User: How does an antibody grip a surface where charged and polar side chains surround a few hydrophobic ones? Each polar group it covers gives up water and needs a new partner. The target is the probable DNA replication complex GINS protein PSF1 from Dictyostelium discoideum.

Target: MFTKTAIELIKELRGTDSIPHYNDTSIKATIDEMIALYEDLIKTITEHKEQKKEPFYLQHAITFHNSINRDKRCILAYLNERLNRIKEYRWSSGQSLLPDQLKERLSQNEIQFFSEYDKILTEYNSKVGLDLTIDPQPPKELYIEVRVIKELGEVVLNSGCTVNLNLNTTHFLKRSDITNLVKNGSLEHII

Starting Fv: VH: QVQLVQSGAEVKKPGASVKVSCKAFGYTFTGYYMHWVRQAPGQGLEWVGWIYPNSGGTKYAQKFQGRVTMTRDTSISTAYMELSRLRSDDTAVYYCARLGDSYRSSGFYFDYWGQGTMVTVSS VL: DIQMTQSPSSVSASVGDRVTIACRASQSISNYLNWYQQRPGKAPQLLIYAASSLQSGVPSRFSGSGSGTDFTLTINSLQPEDFATYYCQQHYSTPYTFGGGTKLEIK

Modelled complex:
């Protein structure tokens, strides 16, 4: 049955709350399956054009096409989820160094990704004068409703948007854009 | 709930081998690294090595390299540690311990331990 | 190999006292340090991971601090169940090494 190896990659991730060892063998096997399916698809299309007598060529072509797409989606989901877990580890640990047992689980490209992600995060933290990973908990609410307590007028948010924060007006704003204003008492979080 | 149950105490002569078992309950055995840690009487803790039950891959502390072999049987969720050419200074309690690691909490710690297996090496 | 030096080797204290235990690594280990408690005849149990994070179910009287090479476990207002041996452990690099332990005894 097509796509079995690709599905097992996804099951491996769902079976753990850690970052499992990079499954190079199954990725390669899935890519090899995709190549074979692509060749079968081309052969099916080519034979249809030349013979015009195969009554089920469409069913075969759809099967190959859908299987290729499923394999592709599974590999991309596997790789992307692994990258998301690596990013989340950088945030939760607050550290620029990986412990060796975690590093041994990663591909060379994933190790390089961590290094580049750390470089970007460290450069940003340096420019703002804070370590954003000191409190590794993500905010519970992305947007919050606030009331303006102190007249601020026109304010440019971190996102680049401009808002008019007039006294006693209410706004629905991204928490990350206004955290300092709530903490200093200029805005009040409403329920 | 998560539990690790080890085999019973062993008494061995110098030069012999011992094989300690650790049966896992209440979790996906293949999803977590299993470590072995020993403690000589009245002494501190000493790391021996790990096995990853999914692949059977292992890593041993250099002190034990060549004398220790870690294996597992995934059909019965059991890890094994075999230590050969025993010496009197191998007398210790041997623990299996599951490595709890999560990308969300940065945890890399032994979250569940077996009850320990006393191995006594005496002439 | 990373050496973990723990001090003091033993402490006598009374219920209600504050106790501080130090742990030093032979090289920087970032915050990759755990603290374990071991009661006599029992396996160790995790108290603190990542130098300062309390494990679920651990009383708030336990706290950890430090980064790099110098780490501290603090127990505020000792309780009778806190009399045990405490170990630090680095998880930055294998072999994972433990401190020599600190035995906390009733004065």
């Amino acid at each position: 049955m097509f796509t079995k190896t690709a599905i097992e990659l996804i099951k491996e991730l769902r079976g753990t709350d850690s970052i499992p060892h990079y499954n190079d063998t199954s990725i390669k096997a899935t890519i090899d399956e995709m190549i074979a399916l692509y060749e079968d698809l081309i052969k099916t299309i080519t034979e249809h054009k030349e013979q015009k007598k195969e009554p089920f060529y469409l069913q075969h072509a759809i099967t190959f096409h859908n299987s290729i797409n499923r394999d592709k989606r599974c590999i991309l989901a596997y790789l992307n989820e692994r990258l998301n877990r690596i990013k989340e580890y950088r945030w939760s640990s607050g550290q620029s160094l990986l412990p060796d047992q975690l590093k041994e689980r990663l591909s060379q490209n994933e190790i390089q990704f961590f290094s580049e992600y750390d470089k970007i995060l460290t450069e940003y933290n340096s420019k703002v004068g804070l370590d954003l990973t000191i409190d590794p908990q993500p905010p519970k609410e992305l947007y919050i409703e606030v009331r303006v307590i102190k007249e601020l007028g026109e304010v440019v948010l971190n996102s680049g948007c401009t808002v008019n924060l007039n006294l006693n007006t209410t706004h629905f704003l991204k928490r990350s854009d206004i955290t300092n204003l709530v903490k200093n008492g200029s805005l009040e979080h409403i329920i | 709930q998560v539990q690790l149950v080890q085999s019973g105490a062993e008494v061995k002569k110098p030069g012999a081998s011992v094989k300690v078992s650790c049966k896992a309950f209440g979790y996906t055995f293949t999803g977590y690294y299993m470590h072995w840690v020993r403690q000589a009487p009245g002494q501190g803790l000493e790391w021996v090595g790990w096995i990853y039950p999914n692949s059977g891959g292992t890593k041993y502390a250099q002190k034990f390299q060549g004398r220790v072999t870690m294996t597992r049987d995934t059909s019965i969720s059991t890890a094994y540690m075999e230590l050969s050419r025993l010496r009197s200074d191998d007398t210790a309690v041997y623990y299996c311990a599951r490595l709890g690691d999560s990308y969300r909490s940065s945890g890399f710690y032994f979250d569940y331990w077996g009850q320990g297996t006393m191995v006594t090496v005496s002439s | 190999d990373i050496q973990m030096t723990q001090s003091p080797s033993s402490v006598s204290a009374s219920v209600g006292d504050r106790v501080t235990i130090a742990c030093r690594a032979s090289q920087s280990i970032s915050n990759y340090l755990n603290w374990y408690q071991q009661r006599p005849g029992k396996a160790p149990q995790l108290l603190i991971y990542a130098a300062s994070s309390l494990q679920s179910g651990v009383p708030s009287r336990f706290s950890g601090s430090g980064s790099g090479t110098d780490f501290t476990l603090t127990i505020n207002s000792l309780q009778p169940e806190d009399f045990a041996t405490y170990y630090c452990q680095q998880h930055y690099s294998t072999p994972y090494t433990f401190g020599g332990g600190t035995k906390l005894e009733i004065k």

Reply: The structures here are computer models, and every effect on binding is predicted from them, not measured. H: and L: mark the antibody's heavy and light chains, target residues have no prefix, and numbering is sequential along each chain. Each candidate is built on and compared with the reference, the best design so far.

User: What do L:S53F and L:H91Y do?

Reply: L:S53 has no lasting contact, and L:H91 only grazes P99. Predicted affinity is about the same, so neither is kept. The pose shifts and L:F53 meets C161, V163 and L173, while L:Y91 still grazes P99. Lost packing on Q95 and L97 may cancel the gain.

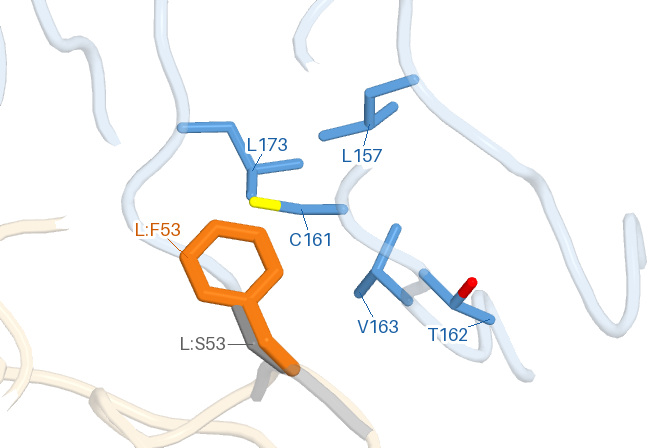
L:S53F near C161, V163 and L173, with the old side chain gray, the new one orange and target residues blue. In every panel, a dashed line is a polar contact in that particular model; the text goes by what most predictions agree on, which may be fewer bonds.

User: And L:S28D, L:N31K and L:H91Y?

Reply: L:S28 has no regular partner, while L:N31 hydrogen-bonds to the S93 backbone and rests against Q95. The predicted effect is neutral, and the reference stands. L:K31 largely repeats the asparagine's role, and the other two add no contact, which may explain the tie.

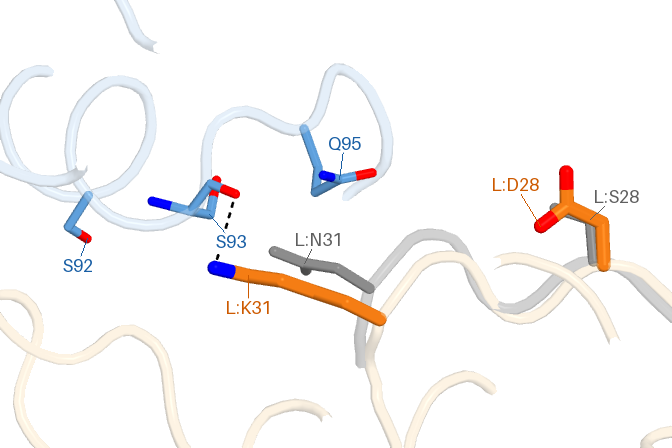
L:N31K and L:S28D, shown with S92, S93 and Q95.

User: What about H:S102T with L:H91Y?

Reply: H:S102 hydrogen-bonds to both backbone and side chain of D17. Predicted affinity hardly moves, so the pair is dropped. Threonine keeps the backbone bond and swaps the other for packing, apparently an even trade.

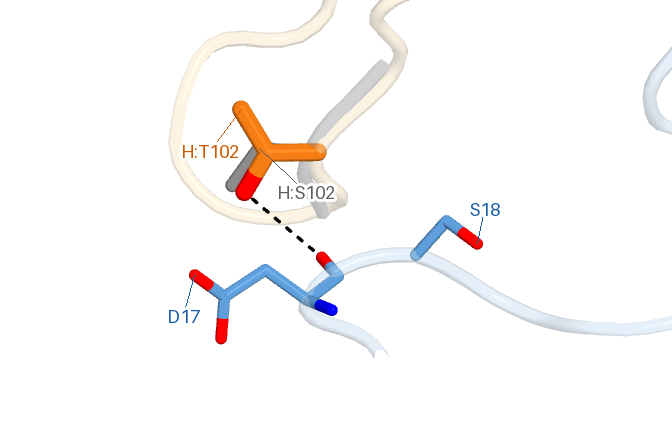
H:S102T beside D17 and S18.

User: And H:L99E with L:H91Y?

Reply: H:L99 lightly brushes Q101 and R105. Predicted affinity is lower, and the start remains the reference. H:E99 forms a salt bridge with R105, but H:D101 loses its own, and H:S102 loses both bonds to D17. The two carboxylates probably compete for one arginine, unsettling the loop.

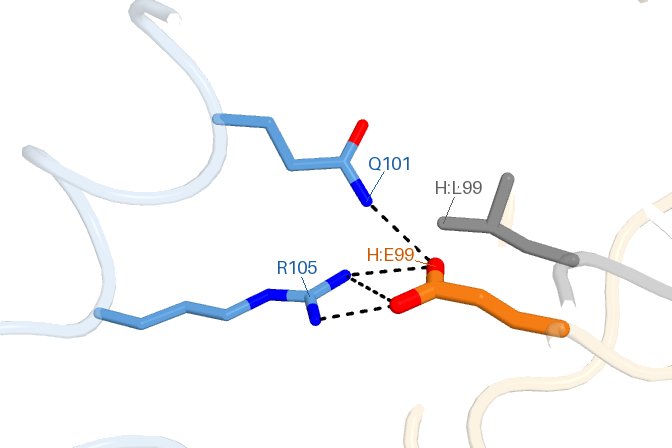
H:L99E beside Q101 and R105.

User: What happens with H:S102R and H:Y103S?

Reply: Next to H:S102 and its D17 bonds, H:Y103 lies against D17, S18, I19, R85 and E88, with its backbone bonded to D17, Y89 and S92. The predicted effect is strongly negative, so both are rejected. The new residues cannot be placed reliably. Losing the broad ring is a plausible cause, though the bulky arginine may contribute.

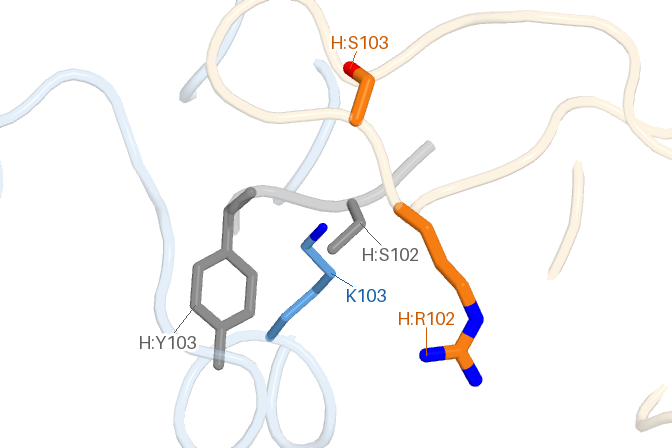
H:Y103S and H:S102R, shown with K103.

User: How about H:G57Y with L:H91Y?

Reply: H:G57 makes no persistent contact. Predicted affinity is slightly higher, and this becomes the reference. H:Y57 reaches H21, and H:K59 gains packing against E104. Those contacts may supply the small gain, since L:Y91 still only skims P99.

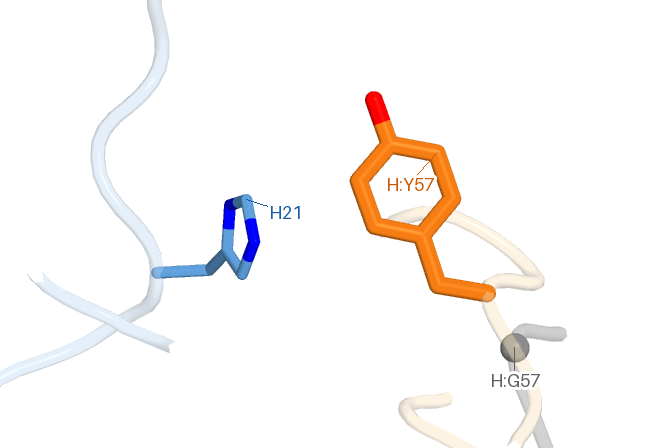
H:G57Y beside H21.

User: What do H:Y52H and H:Y57G do?

Reply: Both tyrosines lean on the target's H21. Predicted affinity is far lower, so the reference holds. No dependable pose emerges, leaving the cause uncertain, but replacing both rings may leave that histidine poorly supported.

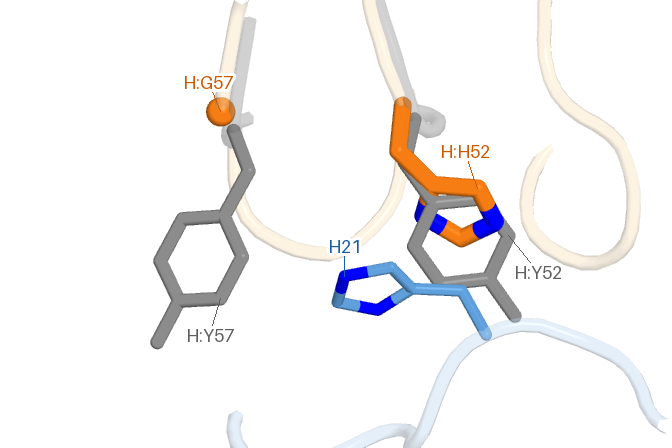
H:Y52H and H:Y57G, shown with H21.

User: And H:Y57D alone?

Reply: This replaces just one of the rings against H21. The predicted effect is slightly negative, and tyrosine stays. Aspartate finds no stable partner, consistent with the loss of a minor contact.

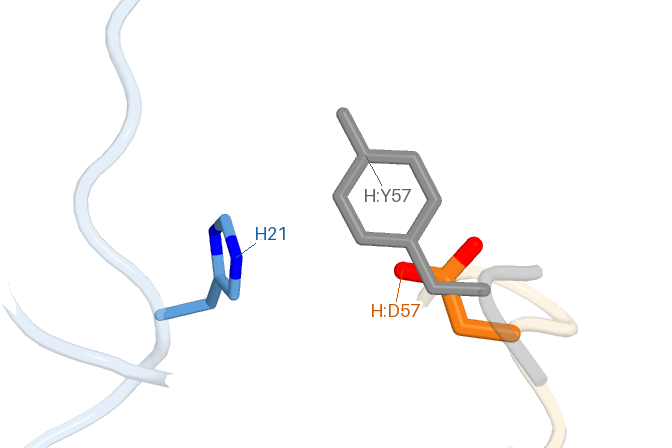
H:Y57D, shown with H21.

User: What about H:Y57G with L:S30T?

Reply: H:Y57 touches H21, while L:S30 just reaches Q95 and L97. Predicted affinity is higher, and both enter the reference. Glycine gives up the H21 contact, but L:T30 settles against Q95, plausibly through its extra methyl group. The ring at H:57 thus looks dispensable, which casts suspicion on H:Y52H in the earlier pair.

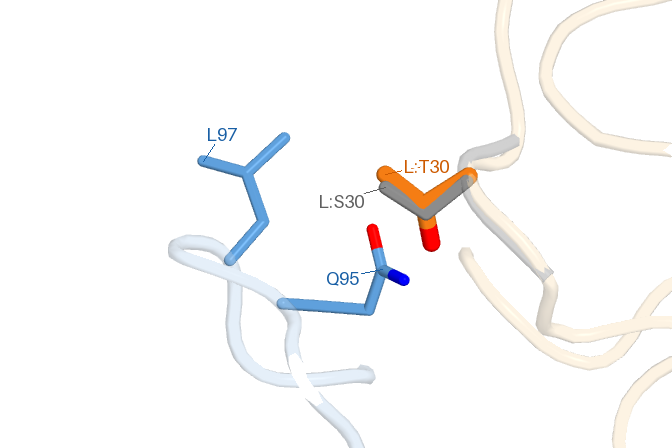
L:S30T beside Q95 and L97.

User: And L:T30S with L:Q55E?

Reply: L:T30 sits against Q95, and L:Q55 has no regular target partner. The predicted effect is negative, so neither is kept. Serine scarcely reaches Q95, L:E55 finds no partner, and heavy-chain contacts with H21, Q101 and the D17 backbone disappear. This fits a useful methyl group, although the added charge could also matter.

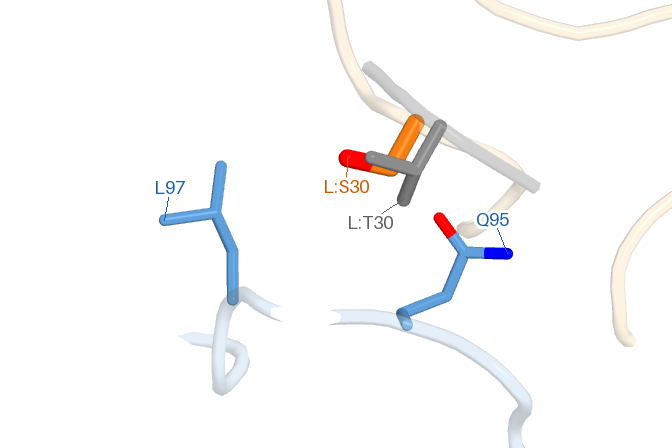
L:T30S beside Q95 and L97.

User: What comes of H:L99Q, H:S105N and L:T94Y?

Reply: H:L99 now lies against Q101, H:S105 grazes S92, and L:T94 bonds to D100 through backbone and side chain. Predicted affinity is higher, and all three carry forward. H:Q99 hydrogen-bonds to Q101, offering polarity without glutamate's charge, while H:N105 remains marginal. L:Y94 keeps the backbone bond, spreads across D100, Q101 and E104, and hydrogen-bonds to E104. The glutamine and tyrosine are the likely contributors, but neither is tested alone.

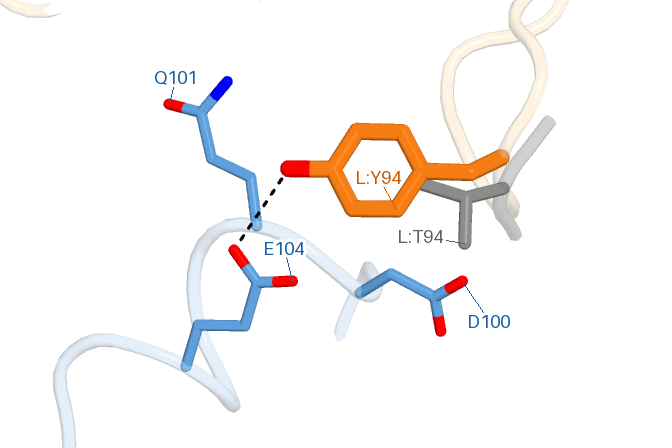
L:T94Y beside D100, Q101 and E104.

User: How do H:S106A, L:T30G and L:A50R fare?

Reply: H:S106 nestles against Y89, S92 and S93, with a backbone bond to Y89. L:T30 touches Q95 and L97, and L:A50 has no lasting contact. Predicted affinity is essentially unchanged, so the reference stays. Alanine keeps the packing without the bond, glycine loses most contact, and L:R50 bonds to the S92 backbone. Gains and losses may balance.

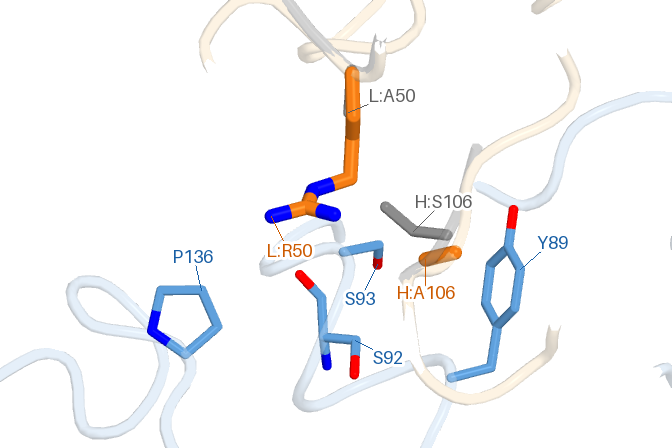
H:S106A and L:A50R, shown with Y89, S92, S93 and P136.

User: And H:Y33S alone?

Reply: H:Y33 rests against Q101 and R105. The predicted effect is about neutral, and the substitution is not adopted. Serine only brushes Q101, and contacts with S18 and Y89 are lost elsewhere. The contacts do not explain this tolerance.

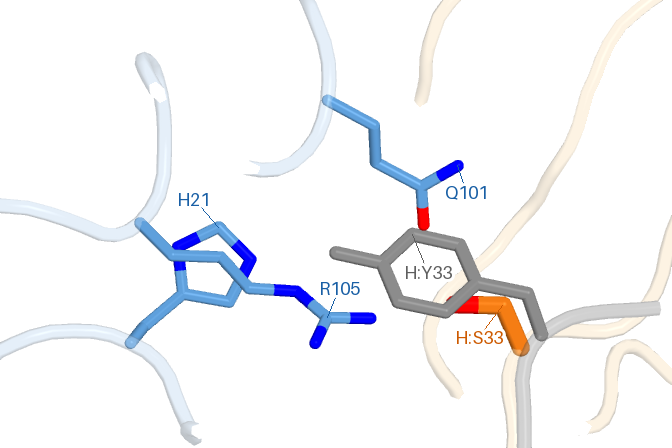
H:Y33S, shown with H21, Q101 and R105.

User: What about H:S106A and L:A50R by themselves?

Reply: Again the serine starts against Y89, S92 and S93, and L:A50 is unengaged. Predicted affinity stays level, and the reference is unchanged. H:A106 retains the packing, and L:R50 and H:R104 gain bonds to S92 as H:Y103 loses one, suggesting a mere exchange of partners. The similar result with or without L:T30G implies that threonine matters little in this setting.

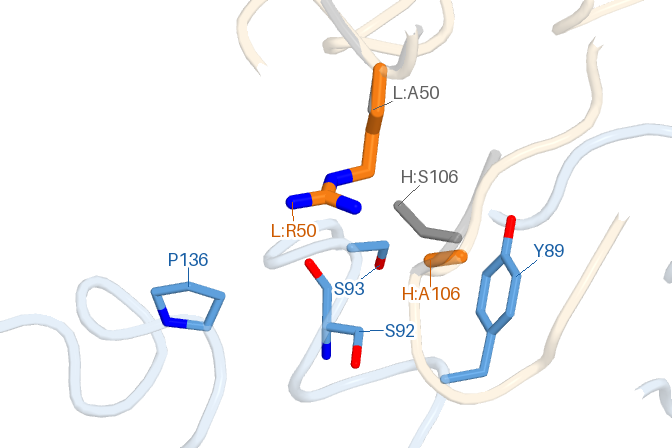
H:S106A and L:A50R near Y89, S92, S93 and P136.

User: What do H:Q99L, L:T30S and L:Y94T do together?

Reply: H:Q99 bonds to Q101, L:T30 touches Q95 and L97, and L:Y94 covers D100, Q101 and E104. Predicted affinity is lower, so these reversions are discarded. Leucine contacts Q101 without a hydrogen bond, serine bonds to Q95 but leaves L97, and threonine holds only D100. H:F108 also loses its contact with R105. The three replaced residues appear useful as a group, with their individual shares unresolved.

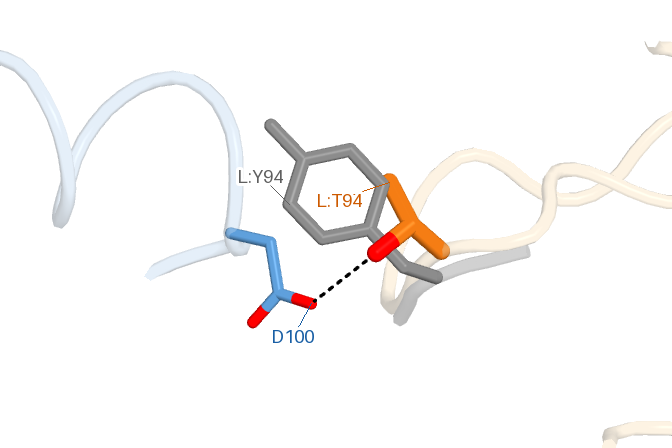
L:Y94T beside D100.

User: Which design is best overall, and what does this target want?

Reply: The best carries H:L99Q, H:S105N, L:S30T, L:H91Y and L:T94Y. Its predicted affinity is far higher than the start's, and its interface is modelled with confidence.

Final Fv: VH: QVQLVQSGAEVKKPGASVKVSCKAFGYTFTGYYMHWVRQAPGQGLEWVGWIYPNSGGTKYAQKFQGRVTMTRDTSISTAYMELSRLRSDDTAVYYCARQGDSYRNSGFYFDYWGQGTMVTVSS VL: DIQMTQSPSSVSASVGDRVTIACRASQSITNYLNWYQQRPGKAPQLLIYAASSLQSGVPSRFSGSGSGTDFTLTINSLQPEDFATYYCQQYYSYPYTFGGGTKLEIK

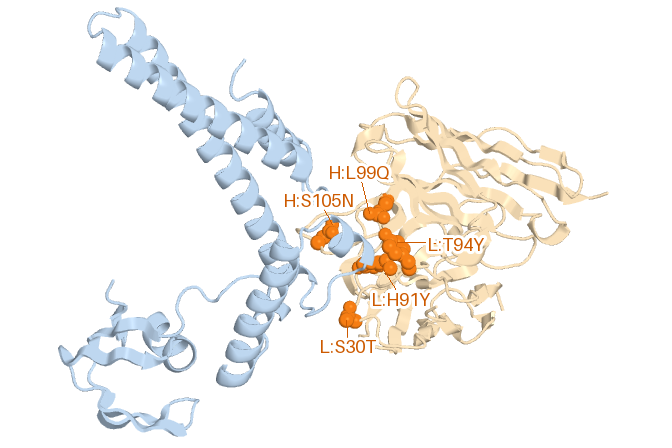
The final complex, with the target pale blue, the binder pale orange and side chains that differ from the start as orange spheres.

The predictions favor preserving the heavy chain's third binding loop: a small hydroxyl side chain at H:102 for D17, aromatic rings at H:103 and H:108, and salt bridges from H:D101 to R105 and H:R104 to D17. Tyrosines at H:52 against H21 and at L:32 along Q95, L97 and P99 extend the interface. For H:101, H:104, H:108 and L:32, the evidence is modelled contacts alone.

Around that core, they favor a combination of neutral side chains that pack or hydrogen-bond: glutamine at H:99 for Q101, threonine at L:30 for Q95, and tyrosine at L:94 across D100, Q101 and E104. Rings at H:33 and H:57 appear optional. They disfavor glutamate at H:99, replacing H:S102 and H:Y103 together with arginine and serine, and leaving H21 with no tyrosine partner. New contacts that displace existing ones tend to bring no predicted gain.